# Recognition of a DUF192 domain by a helical minibinder

A surface that mixes aromatic rings, exposed backbone and charged side chains poses a chemical problem: a partner must cover the nonpolar parts without stranding the polar ones. Here that surface belonged to a DUF192 domain-containing protein from the Parcubacteria group, and the partner was a 67-residue minibinder.

Target: MKWIWIILIMAGMFGFGYLFENKETKIADMQNLAGTYKIRGVPIDIEIADTDKERIKGLSGRKNLEENEGLLFVFDTEGYHGIWMKDMNFNIDIAWLDKNKKIIHIEKNVSPKTYPKVFYAFEEEKPILSLYVLETKSDFFEKANIKVGDLFEF

Starting binder: MSQSLLDLFGDGNNPLTLEQIYRAIRAYRAGDPAGEAALREVLPPEELDAFADDMLRFFRALKESEQ

Structure prediction before any mutation:
Amino acid sequence: MKWIWIILIMAGMFGFGYLFENKETKIADMQNLAGTYKIRGVPIDIEIADTDKERIKGLSGRKNLEENEGLLFVFDTEGYHGIWMKDMNFNIDIAWLDKNKKIIHIEKNVSPKTYPKVFYAFEEEKPILSLYVLETKSDFFEKANIKVGDLFEF
Amino acid sequence: MSQSLLDLFGDGNNPLTLEQIYRAIRAYRAGDPAGEAALREVLPPEELDAFADDMLRFFRALKESEQ
């Protein structure tokens, strides 16, 4: 019993210290992404979807999104990240961003009725890689005059 | 809301790649029950053909861009 307690305490302290350092660093980086930002001077409140579960869920099942709210998908690696409107209740604007946080493709007024169509980033009819996807309520990109080539500093 | 398609066809820790999705679609179109079963994990039966057509258009565009 004495030896079991010593082993558990030491393993817990060692594992906790290691996990604490790694967890704190990663959590701080990702949690610092959530909050209020500006795109082209227009404020936007950003939620983060950075786990498989959060990305799969997205905004599905929500009844609405406020005018200046957005969901930022954060992927682990560059890829051809597809977005569909499964279980959506309202239209959205979608932007794909590259690893430099530059907007590389935009889809405006995407309807739930498009499901099961999958939307991808394209340049001149070629699929292109992205690392982030930003989703907002419809008309936000037009009102904010957001265009391909713009940077989103988050 | 929108969902990443790659996260739909795997377990929570190992989402399917585009290649795995392509193989499921090809199997479905060949009449293989395993292909339909994989797609049915996330799609109702009435949407399978529309989804397969859309994804095959994407895969053709991807293949052509790699020329």

Structures and outcomes alike were computed, not measured, with binding changes reflecting how a prediction rated each variant's interface. Every edit was made in the binder, and each mutant was built from and compared with the running best, initially the starting design.

## p.Ser4Ala/p.Leu43Asn/p.Glu47Asp

Ser4 lay against target Phe75, Leu43 against target Trp84 and Tyr115, and Glu47 against target Pro116. The combination was predicted to be strongly unfavorable for binding. No reliable pose emerged. A polar amide may have suited the aromatic neighbors of position 43 poorly, but that edit was not isolated.

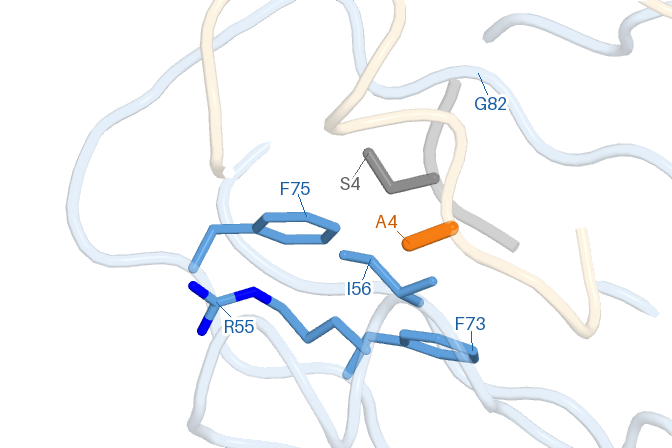
p.Ser4Ala near target Arg55, Phe73 and Phe75, with the old side chain gray, the new one orange and target residues blue. Each close-up shows one of several predicted models, with close polar atoms joined by dashes; the text counts only contacts that most of the models share.

## p.Leu5Met/p.Glu47Asp/p.Phe58Val

Leu5 touched target Gly82 and Trp84, Glu47 met target Pro116, and helix 4's Phe58 rested among target Tyr80, Tyr120, Phe122 and Pro127. The predicted annotation was sharply affinity-reducing. The binder could not be placed with confidence; valine was perhaps too small to replace the ring.

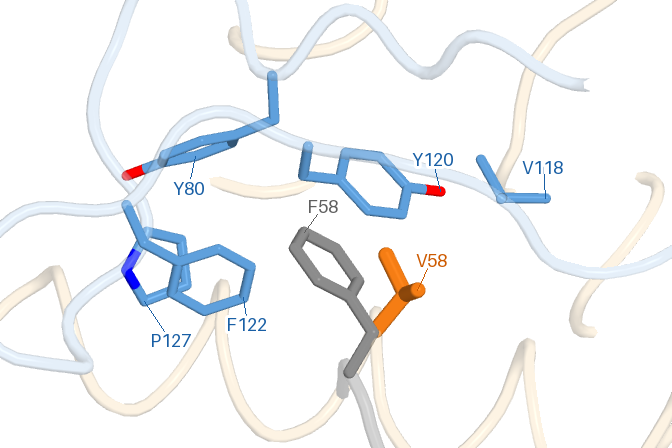
p.Phe58Val, overlaid on the earlier pose, with target Tyr80, Tyr120, Phe122 and Pro127.

## p.Gln3Val/p.Asp54Ser/p.Phe58Asn

Gln3 hydrogen-bonded to target Ile56 and Trp84, Asp54 formed a salt bridge with target Lys117, and Phe58 occupied the aromatic patch. Modelled with the target, this mutant was seemingly a far weaker binder. Its pose was uncertain, possibly because charge pairing and ring packing were removed together.

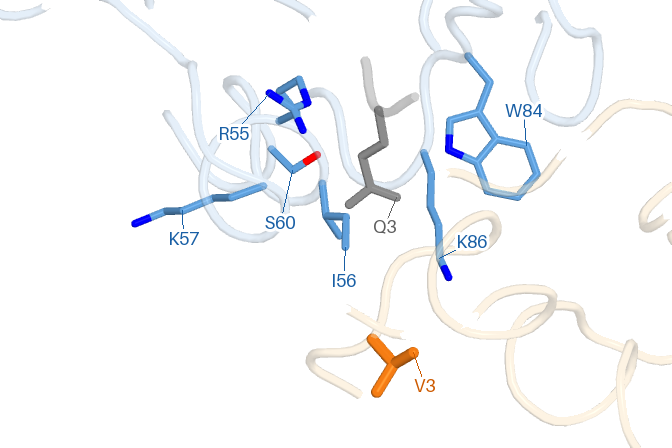
p.Gln3Val, overlaid on the earlier pose, with target Ile56 and Trp84.

## p.Gln3Tyr/p.Gly12Ala/p.Asp54Ala

Gln3 engaged target Ile56 and Trp84, loop residue Gly12 had no stable partner, and Asp54 bonded to target Lys117 and the Val118 backbone. The edits were computed to be very unfavorable for binding. No dependable arrangement was found, and loss of the carboxylate was one plausible cause.

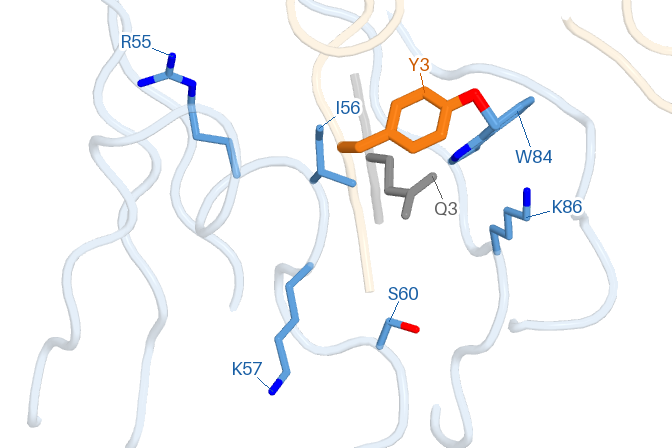
p.Gln3Tyr near target Ile56, Trp84 and Lys86.

## p.Pro44Glu

Pro44, in the loop before helix 4, only grazed target Tyr115. The edit was annotated as affinity-enhancing in the prediction and became the running best. The binder shifted, Glu44 found no lasting partner, and packing by Leu43 on target Tyr115 and by Glu47 on target Pro116 disappeared. These contacts did not explain the gain, though removing proline may have freed the loop.

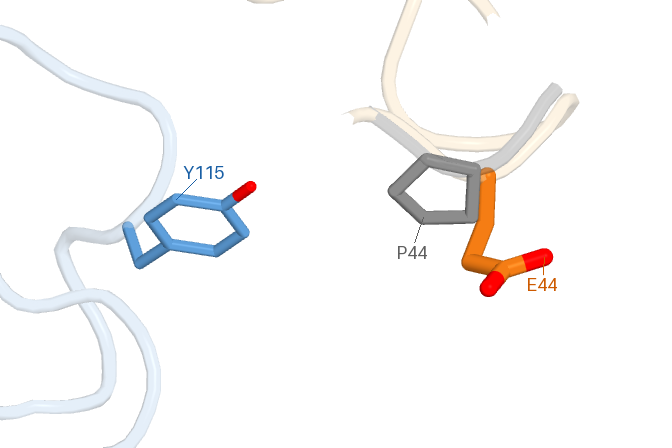
p.Pro44Glu beside target Tyr115.

## p.Leu62Ala

Leu62, late in helix 4, packed against target Tyr80 and Pro127. The modelled mutant appeared to be a weaker binder. In a shifted pose, Ala62 retained only Tyr80, suggesting that a methyl group could not span the patch.

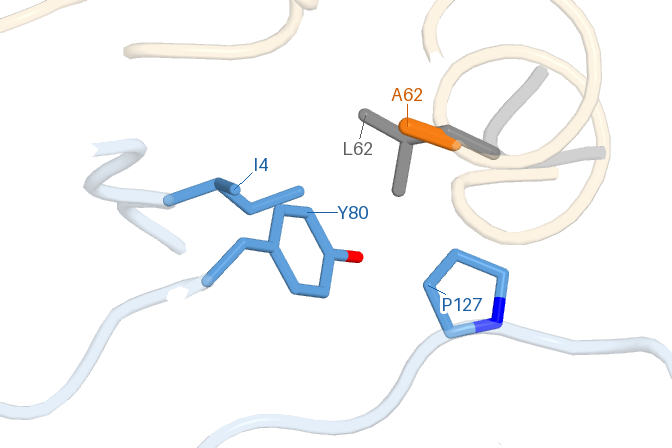
p.Leu62Ala with target Tyr80 and Pro127.

## p.Gln3Tyr/p.Leu5Met/p.Leu62Ile

In the running best, Gln3 had no steady partner, Leu5 brushed target Ala11, Gly82 and Trp84, and Leu62 bridged target Tyr80 and Pro127. The set was predicted to be roughly neutral for binding and was not kept. As the pose moved, Tyr3 and Met5 made backbone hydrogen bonds to target Trp84 and Gly82, respectively, without evident benefit. Ile62 preserved leucine's packing, as suited an isomer.

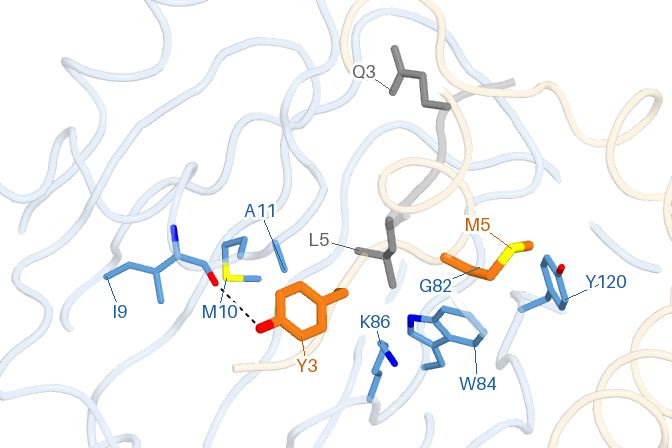
p.Gln3Tyr/p.Leu5Met, with the old binder overlaid on the new pose, near target Gly82, Trp84 and Lys86.

## p.Ser4Arg/p.Glu47Gln/p.Leu62Tyr

Ser4 lacked a stable contact, Glu47 leaned on target Tyr115, and Leu62 on target Tyr80 and Pro127. The computed annotation was affinity-reducing. Arg4 and Gln47 made only glancing contacts, while Tyr62 lost Pro127. The binder moved, and its Val42 gave up a backbone hydrogen bond to target Lys86. The bulkier ring may have contributed.

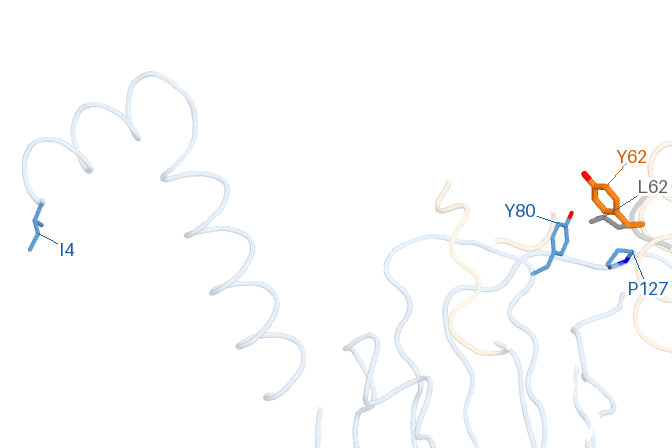
p.Leu62Tyr with target Tyr80 and Pro127.

## p.Ser4Asp/p.Leu6Phe/p.Ser65Asp

Ser4 was unengaged, Leu6 in helix 1 covered target Trp84, and Ser65 touched target Lys126. In the modelled complex, the mutant seemed to bind more weakly. Asp4 remained free, Asp65 gained no salt bridge, and Phe6 merely skimmed target Tyr120 in an altered pose. The added charges apparently earned nothing in return.

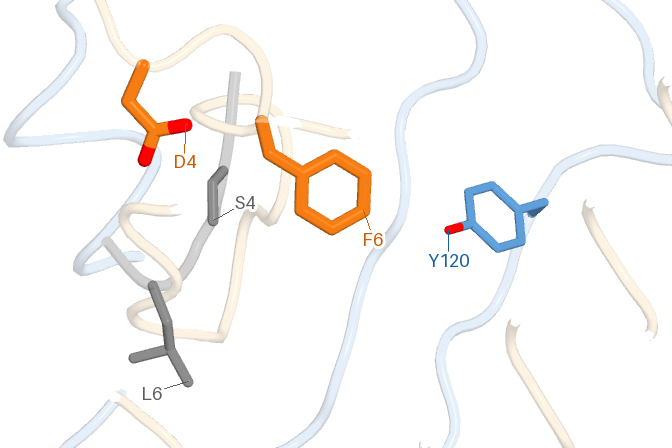
p.Leu6Phe/p.Ser4Asp, with the old binder overlaid on the new pose, near target Tyr120.

## p.Ser2Ala/p.Gln3Arg/p.Ser4Ala

None of these N-terminal loop residues held the target steadily. The edits were expected to be about neutral for binding and were set aside. After a shift, Ala2 grazed target Trp84 and Arg3 lay along target Arg55 and Ile56, where like charges may have offset the extra packing.

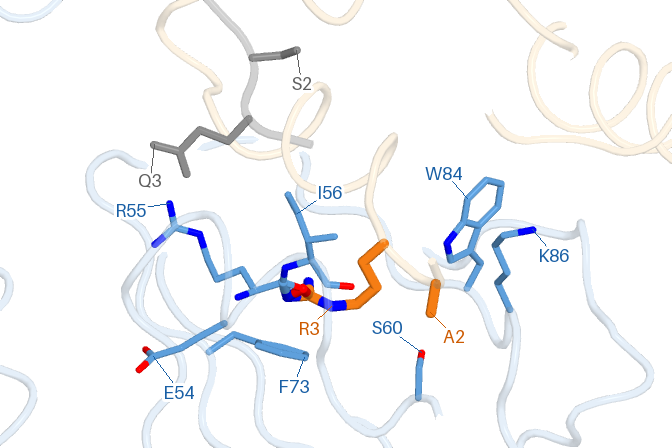
p.Gln3Arg/p.Ser2Ala, with the old binder overlaid on the new pose, near target Arg55, Ile56 and Trp84.

## p.Leu6Glu/p.Leu8Gln/p.Glu47Ala

Leu6 packed against target Trp84, Leu8 scarcely reached it, and Glu47 rested on target Tyr115. The predicted annotation was affinity-enhancing, making this mutant the running best. In the new pose, Gln8 covered Trp84 and hydrogen-bonded to the target Ile56 backbone, which leucine's side chain could not do. Glu6 skimmed target Tyr80 and His81, and Ala47 met target Pro116. Binder Leu43 and Glu44 now engaged Tyr115, perhaps given room by alanine, although no edit could be credited alone.

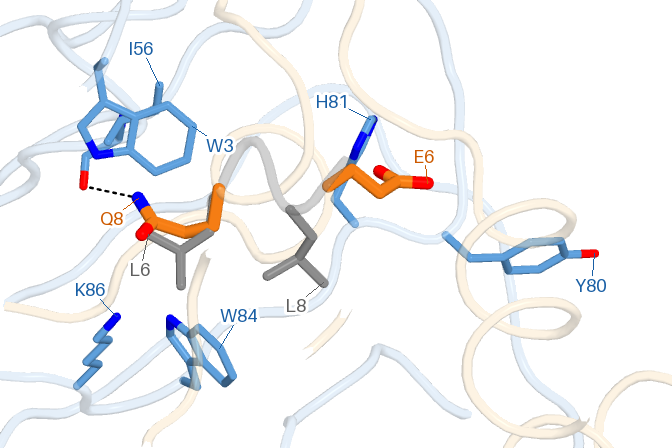
p.Leu8Gln/p.Leu6Glu, with the old binder overlaid on the new pose, near target Ile56, His81 and Trp84.

## p.Gln3Lys/p.Leu18Phe/p.Val42Phe

Gln3 now hydrogen-bonded to target Ser60 and Trp84, Leu18 in helix 2 touched target Tyr80, and Val42 in helix 3 met target Trp84 and Lys86. The modelled mutant was seemingly little different as a binder and was not retained. With the pose displaced, Lys3 disengaged, Phe42 kept valine's contacts, and Phe18 additionally reached target Tyr120. Gains and losses may have cancelled.

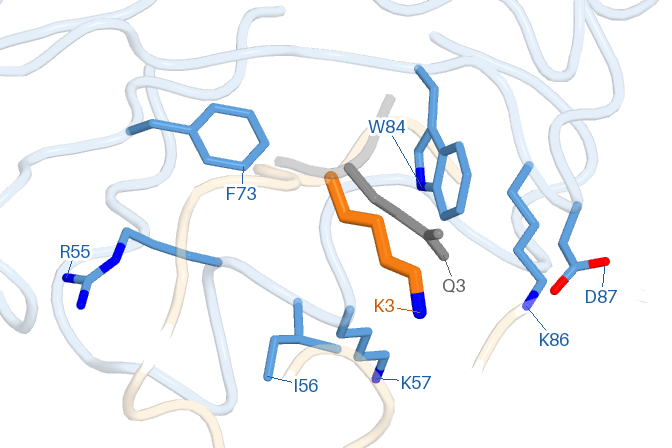
p.Gln3Lys near target Ile56, Trp84 and Lys86.

## p.Leu5Met/p.Asp11Tyr/p.Leu62Val

Leu5 contacted target Gly82, Trp84 and Val118, Asp11 had no regular partner, and Leu62 spanned target Tyr80 and Pro127. The combination was computed to be essentially neutral for binding, so the running best stood. The pose changed, Met5 let go, and Tyr11 brushed target Phe75, His81 and Gly82. Val62 held leucine's partners, suggesting that a smaller branched chain sufficed.

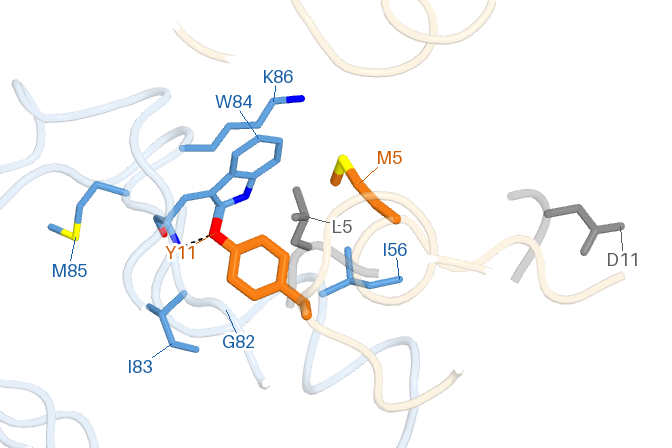
p.Leu5Met/p.Asp11Tyr, with the old binder overlaid on the new pose, near target Gly82 and Trp84.

## p.Ser2Gly/p.Asp11Arg/p.Leu43Phe

Ser2 touched target Ile83 and hydrogen-bonded to target Glu135, Asp11 was free, and Leu43 lay on target Trp84 and Tyr115. The computed annotation was strongly affinity-reducing. Gly2 kept only a backbone bond to Glu135, Arg11 stayed free, and Phe43 extended to target Pro116 as the binder shifted. Losing the hydroxyl and loosening the terminus may have mattered, but the contacts hardly explained so large a drop.

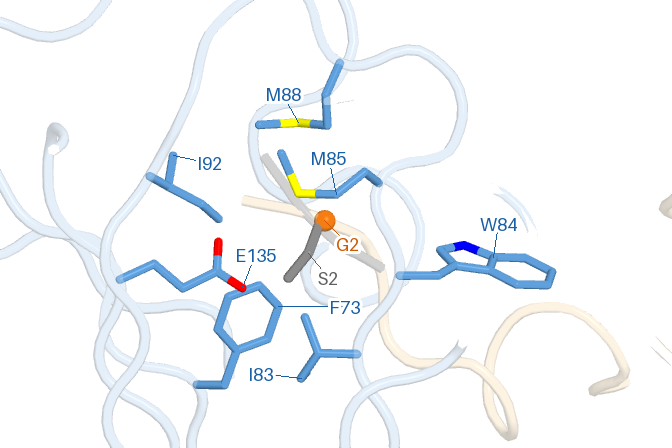
p.Ser2Gly with target Ile83 and Glu135.

## p.Leu5Trp/p.Gln8Trp/p.Asp54Lys

Leu5 and Gln8 both packed against target Trp84, while Asp54 paired with target Lys117. Modelled in complex, the mutant appeared to be a much weaker binder. No trustworthy pose resulted. The indoles may have crowded Trp84, and Lys54 would have faced a like charge.

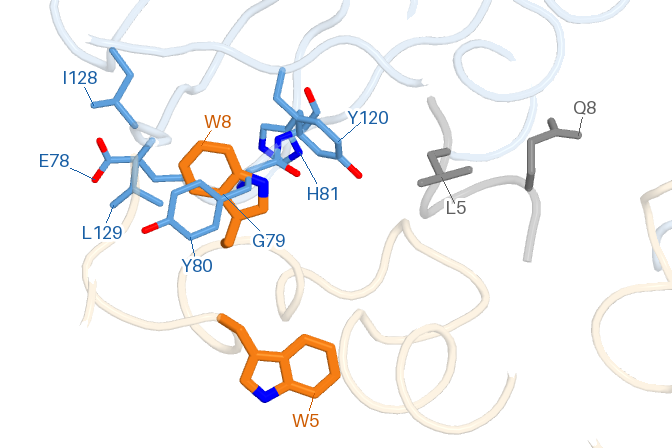
p.Gln8Trp/p.Leu5Trp, overlaid on the earlier pose, with target Tyr80, His81 and Tyr120.

## p.Pro15Glu/p.Leu16Ile/p.Gln20Arg

These helix 2 residues made no sustained contact with the target. The edits were predicted to be favorable for binding and gave a new running best. The replacements also stayed clear, but the pose shifted and binder Ser2 gained packing and backbone hydrogen bonds with target Ile56. The effect was presumably indirect, perhaps through the helix's conformation.

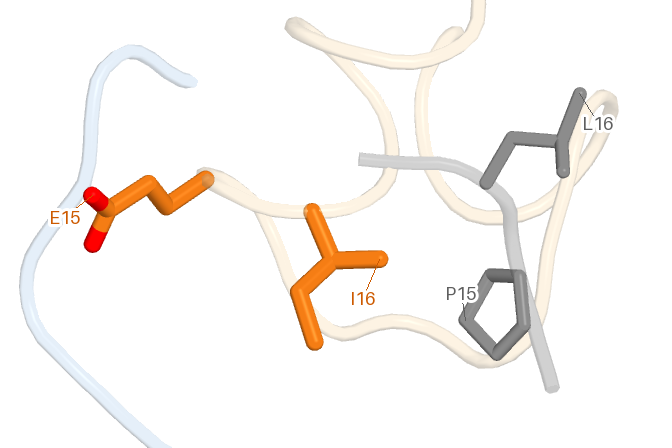
p.Pro15Glu/p.Leu16Ile, with the old binder overlaid on the new pose and no target residue near enough to draw.

## p.Phe51Met

Phe51 in helix 4 sat against target Trp84, Pro116 and Val118. The edit was annotated as severely affinity-reducing in the prediction. Met51 retained only Pro116, the binder moved, and its Ser2 lost hydrogen bonds to target Ile56 and Trp84. A flexible chain, though hydrophobic, apparently could not replace a broad, rigid ring.

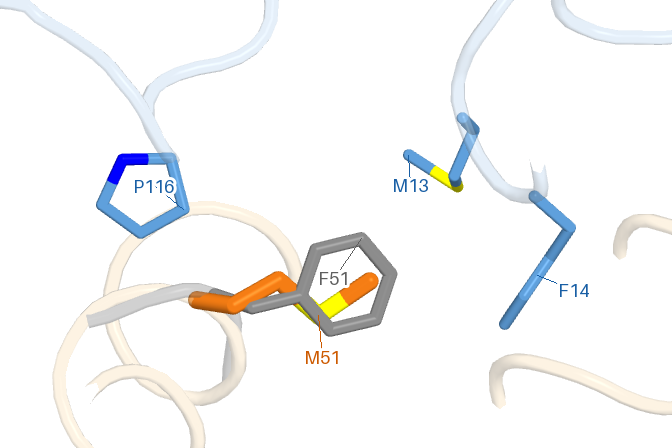
p.Phe51Met, with the old binder overlaid on the new pose, near target Pro116.

## p.Ser2Glu/p.Gln8Val/p.Glu44Arg

Ser2 bonded to target Ile56 and Trp84, Gln8 covered Trp84, and Glu44 hydrogen-bonded to target Tyr115. The modelled mutant was seemingly a weaker binder. Glu2 switched to a salt bridge with target Lys86, Val8 lost contact, and Arg44 touched Tyr115 without bonding. The new ion pair probably did not repay these losses.

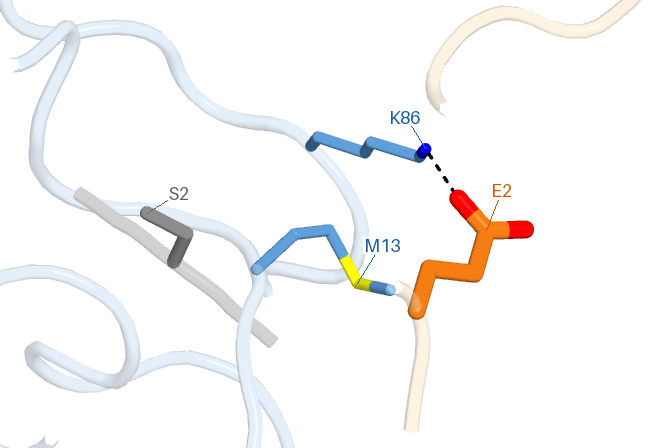
p.Ser2Glu, with the old binder overlaid on the new pose, near target Lys86.

## p.Ser4Gly/p.Ala61Leu/p.Leu62Tyr

Ser4 lay on target Arg55, Ala61 on target Pro127, and Leu62 on target Tyr80 and Pro127. The set was computed to be unfavorable for binding. Gly4 made only faint contacts, Leu61 moved to target Phe122, and Tyr62 kept leucine's partners. Binder Ser2 released target Ile56, possibly because glycine loosened the terminal loop.

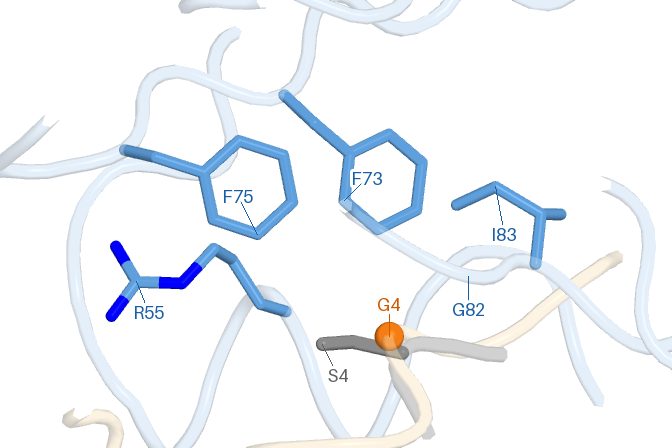
p.Ser4Gly near target Arg55, Phe73 and Phe75.

## What the target wanted

The best design carried p.Leu6Glu/p.Leu8Gln/p.Pro15Glu/p.Leu16Ile/p.Gln20Arg/p.Pro44Glu/p.Glu47Ala. It was predicted to bind far better than the starting design, with a confidently modelled interface.

Final binder: MSQSLEDQFGDGNNEITLERIYRAIRAYRAGDPAGEAALREVLEPEALDAFADDMLRFFRALKESEQ

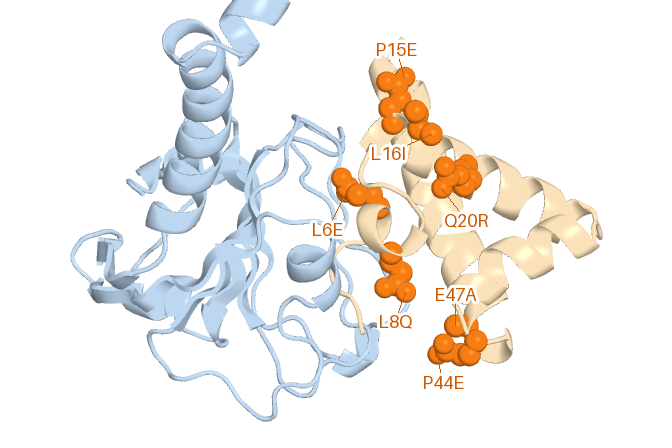
The final complex, with the target pale blue, the binder pale orange and side chains differing from the start as orange spheres.

The predictions favored covering target Trp84 with binder Leu5, Gln8, Val42, Leu43 and, most clearly, the aromatic ring of Phe51. Further along helix 4, they favored Phe58 against target Tyr80, Tyr120 and Pro127, and Asp54 opposite target Lys117. Every mutant altering either position fared far worse, although always with accompanying edits. Position 62 suited a branched aliphatic chain: leucine or, in combinations, isoleucine or valine.

Around this core, the predictions favored polar groups able to hydrogen-bond: Ser2 to the target Ile56 backbone, Glu6 to target His81 and Glu44 to target Tyr115. They also favored a small Ala47 beside target Pro116, and the combined helix 2 edits away from the interface. Position 3 tolerated several side chains.

The predictions argued most directly against methionine at binder position 51 and alanine at 62. On evidence from combinations only, they also discouraged tyrosine at 62, glycine at 2 or 4, asparagine at 43, tryptophans at 5 and 8, and removing or reversing the negative charge at 54.